Scientist: The target is a WYL domain-containing protein from Bacillota: MRKSGRCSLKPKLEFADVLATLQTNIKIRIHKSIVDRVLDYCSYENFIPDDKEHYIVSFPFIENDYYYDIVLSFGDKCVCLEPLHVREKMKQRIYDIASLYKK

The starting design is a 91-residue minibinder: MSARQLLKRALLRAIRRLRRRRFRSRRAKRRAMRRAFRRAYRRFLREAREEGLLDEEEEEELRRFFEGAIEYIRKHANLDVLEEVIRRALQ

The two are predicted to dock like this:
């Protein structure tokens, strides 16, 4: 018999563990001009140089409107590379915004 | 009301008060956040003890959670992450 109807294990209540269940890292490519803004959310350890003017950043992310808005606020200085579903949702948000200006 | 719910209420109240303020720097914001959270935690402990809501194991568990929040605040000034974690953890 595998499991009863009640879980007998009580998960440890640790702030860092709960944060880890909510937060994942996404891969973004940023222009160097916004490094200071991106550093509000992570550290230089998350950065890998990509060329003379860009970095690839492992960016802490929670899949909610607030974090999508943070990344969107970086404007044309940032593109989400991975994961695909986050990249696609960013594209849709950008398309929806652009659509408001098509008159 | 459980001890978790009492702590949740205290910390969310502190967050609401912090959102109404402006800060000169991220460092100043983090200091104010730590002070507000410590004040909220002390108030929570007093109330929870008066209500007989804590045993030794639960008090230690909530203390560790609170200290983890303080450690996060040493590096980050993000009230929205704090709120999301608090709401998820202290249902």
């Amino acid at each position: 018999m595998r499991k009863s109807g009640r879980c007998s294990l009580k998960p440890k209540l640790e702030f860092a563990d709960v944060l880890a269940t909510l937060q994942t890292n996404i891969k973004i490519r940023i222009h160097k001009s916004i490094v200071d803004r991106v550093l509000d959310y992570c550290s230089y350890e998350n950065f890998i140089p990509d060329d003379k003017e860009h970095y690839i950043v492992s960016f802490p992310f929670i899949e909610n409107d607030y974090y999508y808005d943070i990344v969107l606020s970086f404007g044309d200085k940032c593109v989400c590379l991975e994961p695909l579903h986050v990249r696609e949702k960013m594209k849709q948000r950008i398309y929806d915004i652009a659509s408001l200006y098509k008159k | 009301m459980s001890a978790r719910q009492l702590l949740k209420r205290a910390l969310l109240r502190a967050i609401r008060r912090l959102r109404r303020r402006r800060f000169r720097s991220r460092r100043a914001k983090r200091r104010a956040m730590r002070r507000a959270f410590r004040r909220a935690y002390r108030r929570f402990l007093r109330e929870a003890r008066e209500e007989g809501l804590l045993d030794e194991e639960e008090e230690e568990e909530l203390r560790r959670f609170f200290e983890g929040a303080i450690e996060y605040i040493r590096k980050h000034a993000n009230l929205d992450v704090l709120e999301e974690v608090i709401r998820r953890a202290l249902q």

How does it sit?

Colleague: Every contact and verdict here reflects how a structure prediction model sees the interface, rather than any laboratory finding. The binder's third and fourth helices cover a hydrophobic patch formed by the target's L13, F15, V18, L19 and L22, with binder residues F65, A69, Y72, L82 and V85 gathered around F15. The start of helix 4 meets the target's Y66 and Y67.

Scientist: What does the binder mutation N78D do, in the loop before helix 4?

Colleague: It comes out ahead in the prediction and becomes the incumbent, the design that further mutations build on. Asparagine only grazes the target's Y41, Y66 and Y67, whereas aspartate hydrogen-bonds to target N64 and rests against Y66, possibly anchoring the loop. The pose also shifts, letting binder Y72 hydrogen-bond to target Y67, and binder K75 to the backbone of target D40.

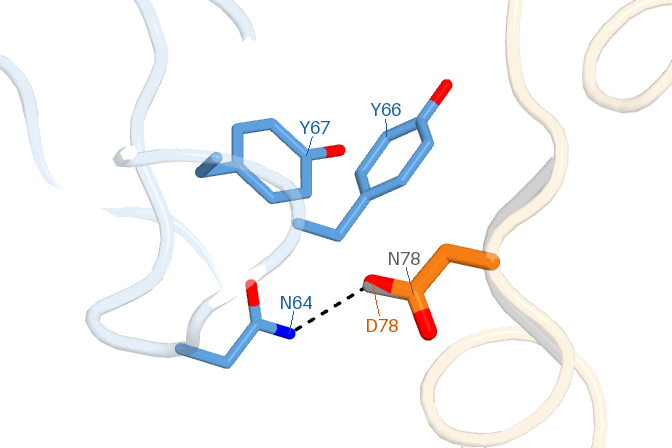
N78D near target N64, Y66 and Y67, with the old binder overlaid on the new pose, the old side chain gray, the new orange and target residues blue. The close-ups each come from a single predicted structure, whose polar contacts are dashed; the text goes by what most predictions agree on, which may be fewer bonds.

Scientist: And F65I in helix 3 with V85L in helix 4?

Colleague: That mutant is a far poorer predicted binder. Both original residues touch target F15, and with their replacements the binder cannot be placed reliably. The side chains remain hydrophobic, so shape probably matters, though either mutation could be responsible.

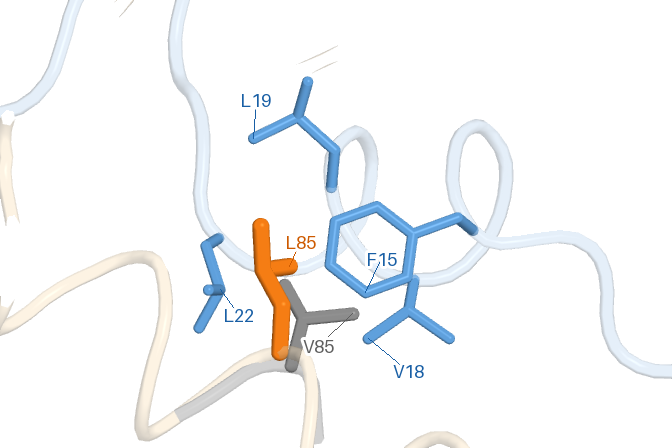
V85L with target F15, V18, L19 and L22.

Scientist: What about A77G, in the loop?

Colleague: Predicted binding is about level, so the incumbent stays. This position hydrogen-bonds to target Y66 through its backbone, which glycine can also do.

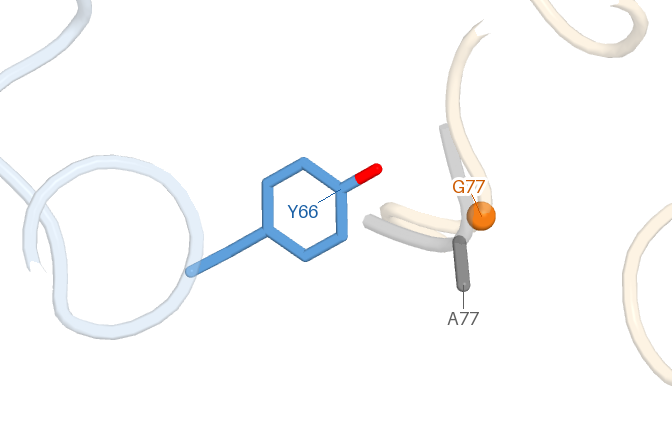
A77G beside target Y66.

Scientist: Suppose A77L is paired with L62V in helix 3?

Colleague: The pair underperforms in silico. The backbone bond to target Y66 survives, and binder position 62 still just brushes target L13. Binder K75 loses its hydrogen bond to target D40, but the contacts offer no clear explanation.

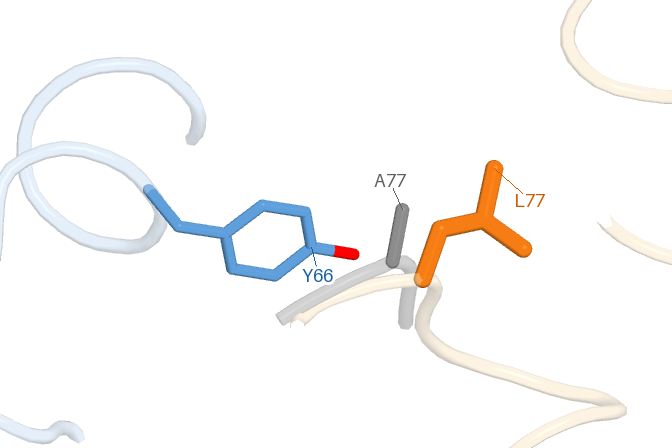
A77L beside target Y66.

Scientist: How does F65W fare?

Colleague: It roughly ties in the prediction and is not kept. Tryptophan preserves phenylalanine's contacts with target L13 and F15 and adds E14, while binder L90 leaves L13 and binder K75 loses its hydrogen bond. A larger ring seems to fit without helping.

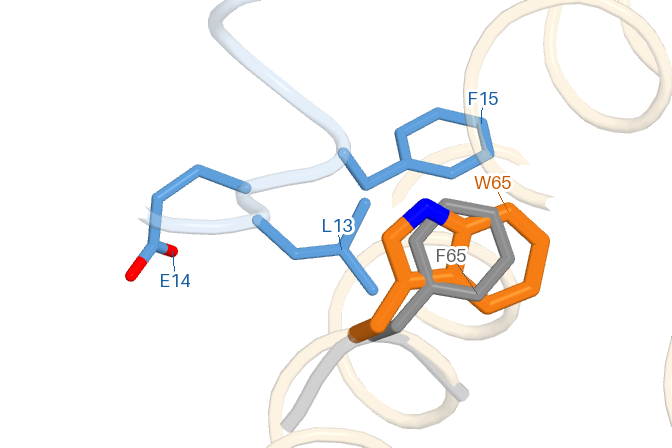
F65W with target L13, E14 and F15.

Scientist: What happens with E57D in helix 3, plus V85D?

Colleague: Together they are predicted to diminish binding sharply. Binder E57 lies against target R6, and V85 against target F15, V18 and L19, but the mutant has no dependable pose. Burying a charge among those hydrophobic residues is a likely cause, although the pairing leaves that unproven.

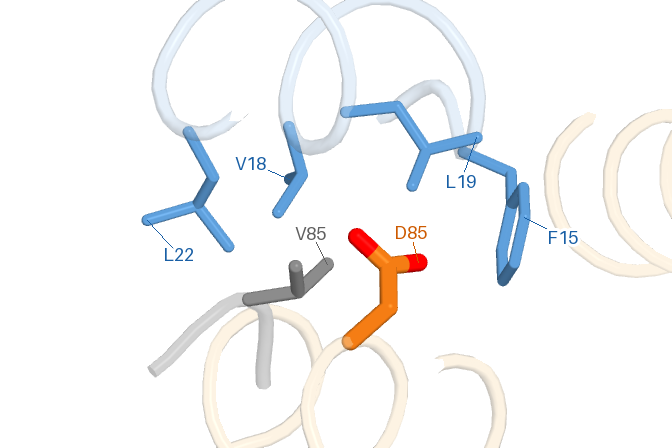
V85D with target F15, V18, L19 and L22.

Scientist: And E57Y alone?

Colleague: Little changes in silico, so glutamate stays. Tyrosine gives up target R6 and finds no lasting partner, and binder K75 parts from target D40. Both contacts appear dispensable.

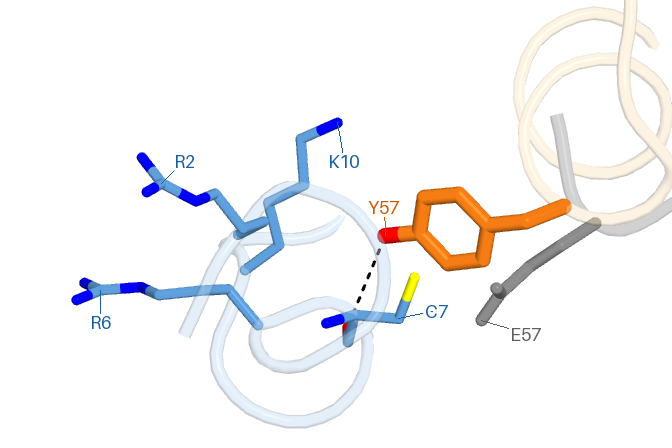
E57Y with target R2, R6, C7 and K10.

Scientist: What of Y72F in helix 3 with H76F in the loop?

Colleague: This mutant outperforms the incumbent in silico and replaces it. Binder F72 stays against target F15 and L19 but lacks the hydroxyl that bonds to target Y67. Binder F76 keeps histidine's contacts with target Y41, Y66 and Y67 and also reaches P60 and I70. A nonpolar ring plausibly suits that largely hydrophobic pocket, but the two effects cannot be separated.

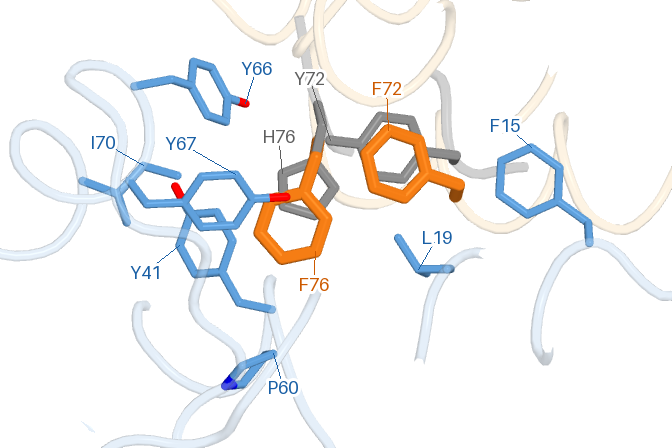
H76F and Y72F with target F15, L19, Y41, P60, Y66, Y67 and I70.

Scientist: What does A69N do in helix 3?

Colleague: It comes out far behind in the prediction. Like alanine, asparagine touches target F15, and it adds hydrogen bonds to target E14 and the F15 backbone. Yet the binder moves, and its R4 and E61 lose target L13. The larger, polar side chain may disturb a close fit, at a cost the new bonds cannot repay.

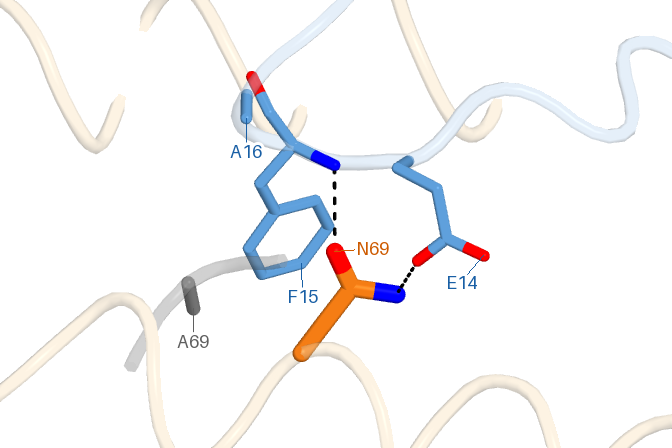
A69N with target E14, F15 and A16.

Scientist: How about D78W with V81W, where the loop leads into helix 4?

Colleague: That combination underperforms badly in silico. In the incumbent, D78 bonds to target N64 and V81 touches target I62, while the mutant has no trustworthy placement. Two bulky rings may overcrowd this corner.

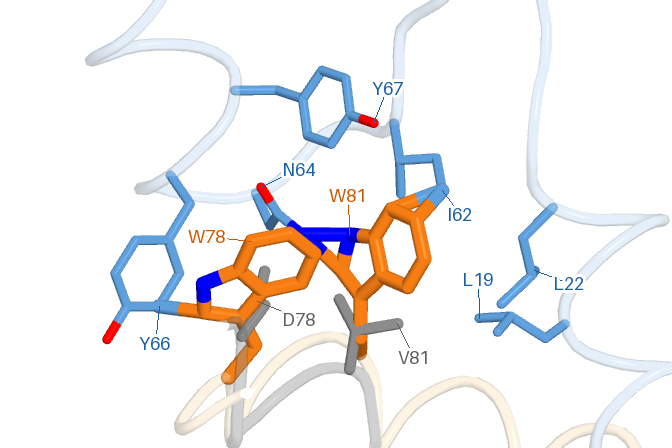
V81W and D78W with target L19, L22, I62, N64, Y66 and Y67.

Scientist: And V85I?

Colleague: It is predicted to boost binding and is carried forward. Isoleucine retains valine's contacts with target F15, V18 and L19 and extends to L22. It branches near the backbone as valine does, so its extra carbon may fill space while preserving the fit. Elsewhere, binder R27 gains a salt bridge to target D40.

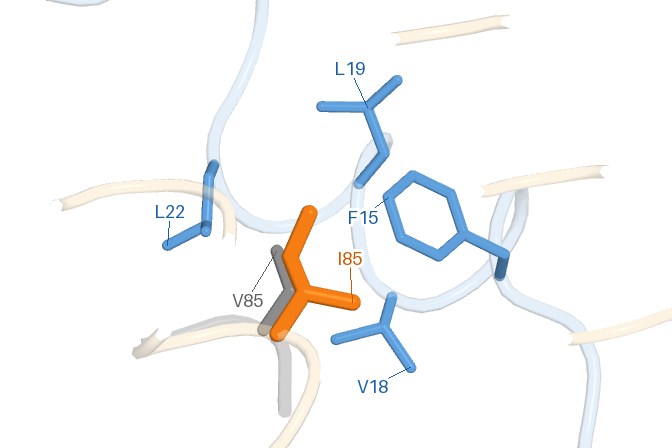
V85I with target F15, V18, L19 and L22.

Scientist: What follows from two loop mutations, D55E and F76S?

Colleague: They make a much poorer predicted binder. Position 55 has no stable target contact either way, whereas serine at 76 merely skims target Y66 and Y67 in the pocket that phenylalanine fills. Losing the ring is the likelier cause.

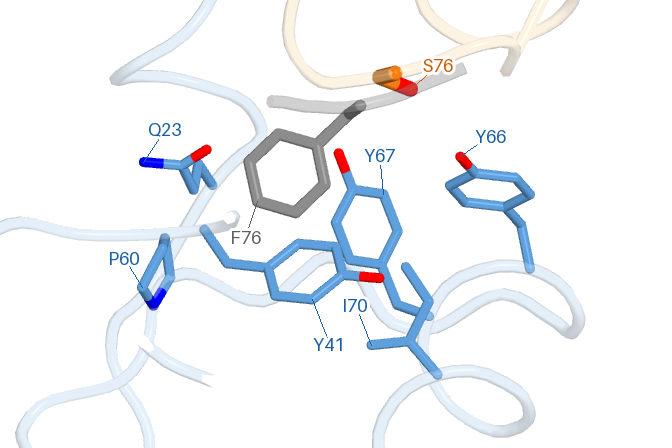
F76S with target Q23, Y41, P60, Y66, Y67 and I70.

Scientist: What about E61T in helix 3?

Colleague: The prediction is essentially a draw, and the incumbent stands. Threonine touches target L13 as glutamate does. Binder R27 loses its salt bridge, apparently at little cost.

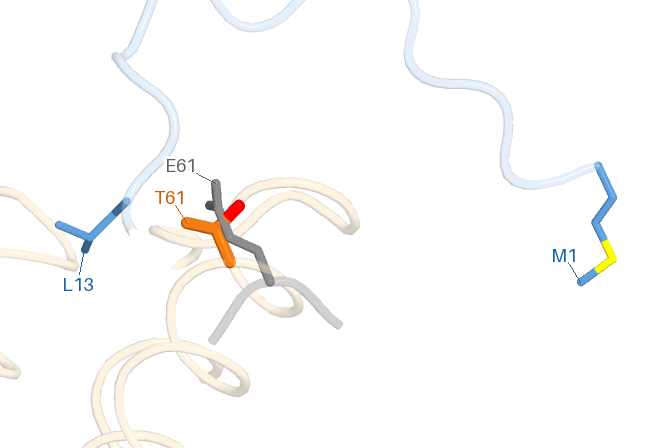
E61T with target M1 and L13.

Scientist: And A77G combined with D78Y?

Colleague: This mutant falls far behind in the prediction. The incumbent's loop hydrogen-bonds to target Y66 and N64, but the altered binder finds no convincing pose. Since A77G alone is neutral in an earlier design, suspicion falls on replacing the small, charged aspartate with a bulky ring.

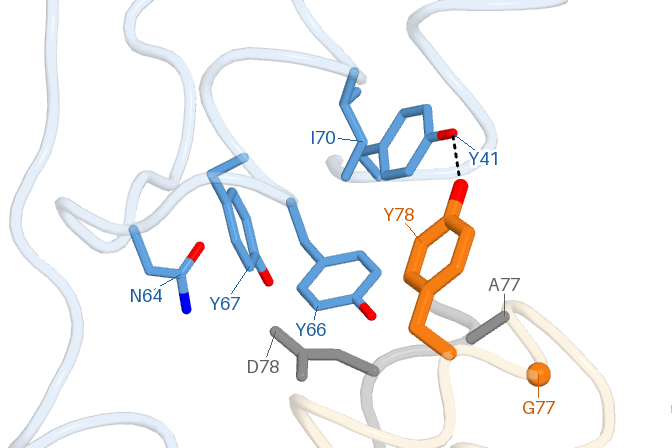
D78Y and A77G with target Y41, N64, Y66, Y67 and I70.

Scientist: How do R27Y in helix 2 and F65Y do together?

Colleague: They are predicted to diminish binding. Binder position 27 loses its salt bridge to target D40, while Y65 still touches target L13 and F15. The added hydroxyl may suit those nonpolar neighbours poorly, but neither mutation is isolated.

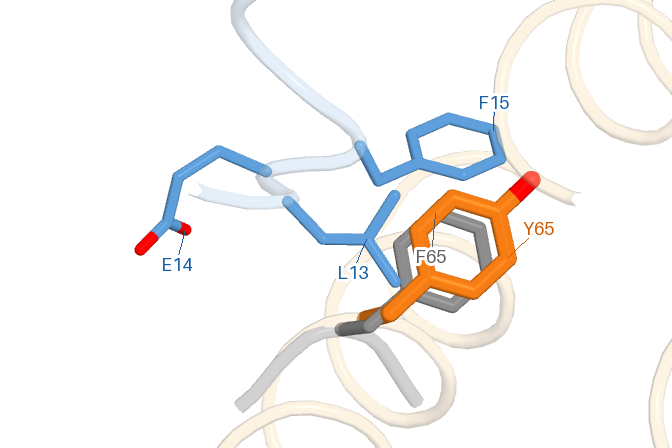
F65Y with target L13, E14 and F15.

Scientist: What about R64M with F72Y, both in helix 3?

Colleague: The mutant is a better predicted binder and takes over as incumbent. Methionine gives up arginine's salt bridge to target E14 and makes no persistent contact. The restored tyrosine keeps target F15 and L19 and regains its hydrogen bond to Y67. That bond may help, though the gain belongs to the pair.

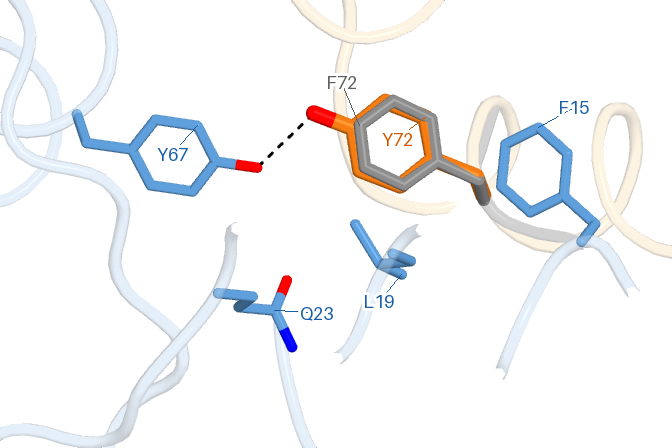
F72Y with target F15, L19, Q23 and Y67.

Scientist: Which design is best overall?

Colleague: That one, with R64M, H76F, N78D and V85I relative to the start, which it far outperforms in silico. Its interface is confidently predicted, and its sequence is: MSARQLLKRALLRAIRRLRRRRFRSRRAKRRAMRRAFRRAYRRFLREAREEGLLDEEEEEELRMFFEGAIEYIRKFADLDVLEEIIRRALQ

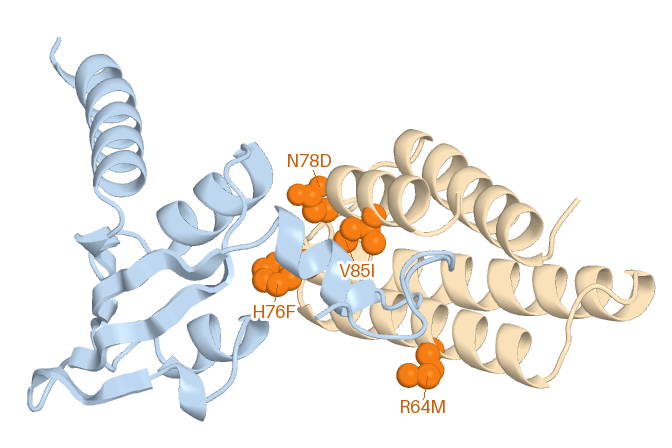
The final complex, with the target pale blue, the binder pale orange and side chains that differ from the start as orange spheres.

Scientist: So what does this target want from a binder?

Colleague: The predictions favor close hydrophobic packing on two patches. Around target F15, that means a binder with phenylalanine or tryptophan at 65, a small alanine at 69, an aromatic ring at 72 and isoleucine at 85. Around target Y66 and Y67, they favor phenylalanine at binder position 76, supported by hydrogen bonds from tyrosine at 72, the backbone at 77 and aspartate at 78. The salt bridges from binder positions 27 and 64 look expendable.

They disfavor asparagine at 69. Less certainly, because the evidence comes from paired mutations, they also argue against isoleucine or tyrosine at 65, serine at 76, bulky rings at 78 and 81, and leucine or aspartate at 85.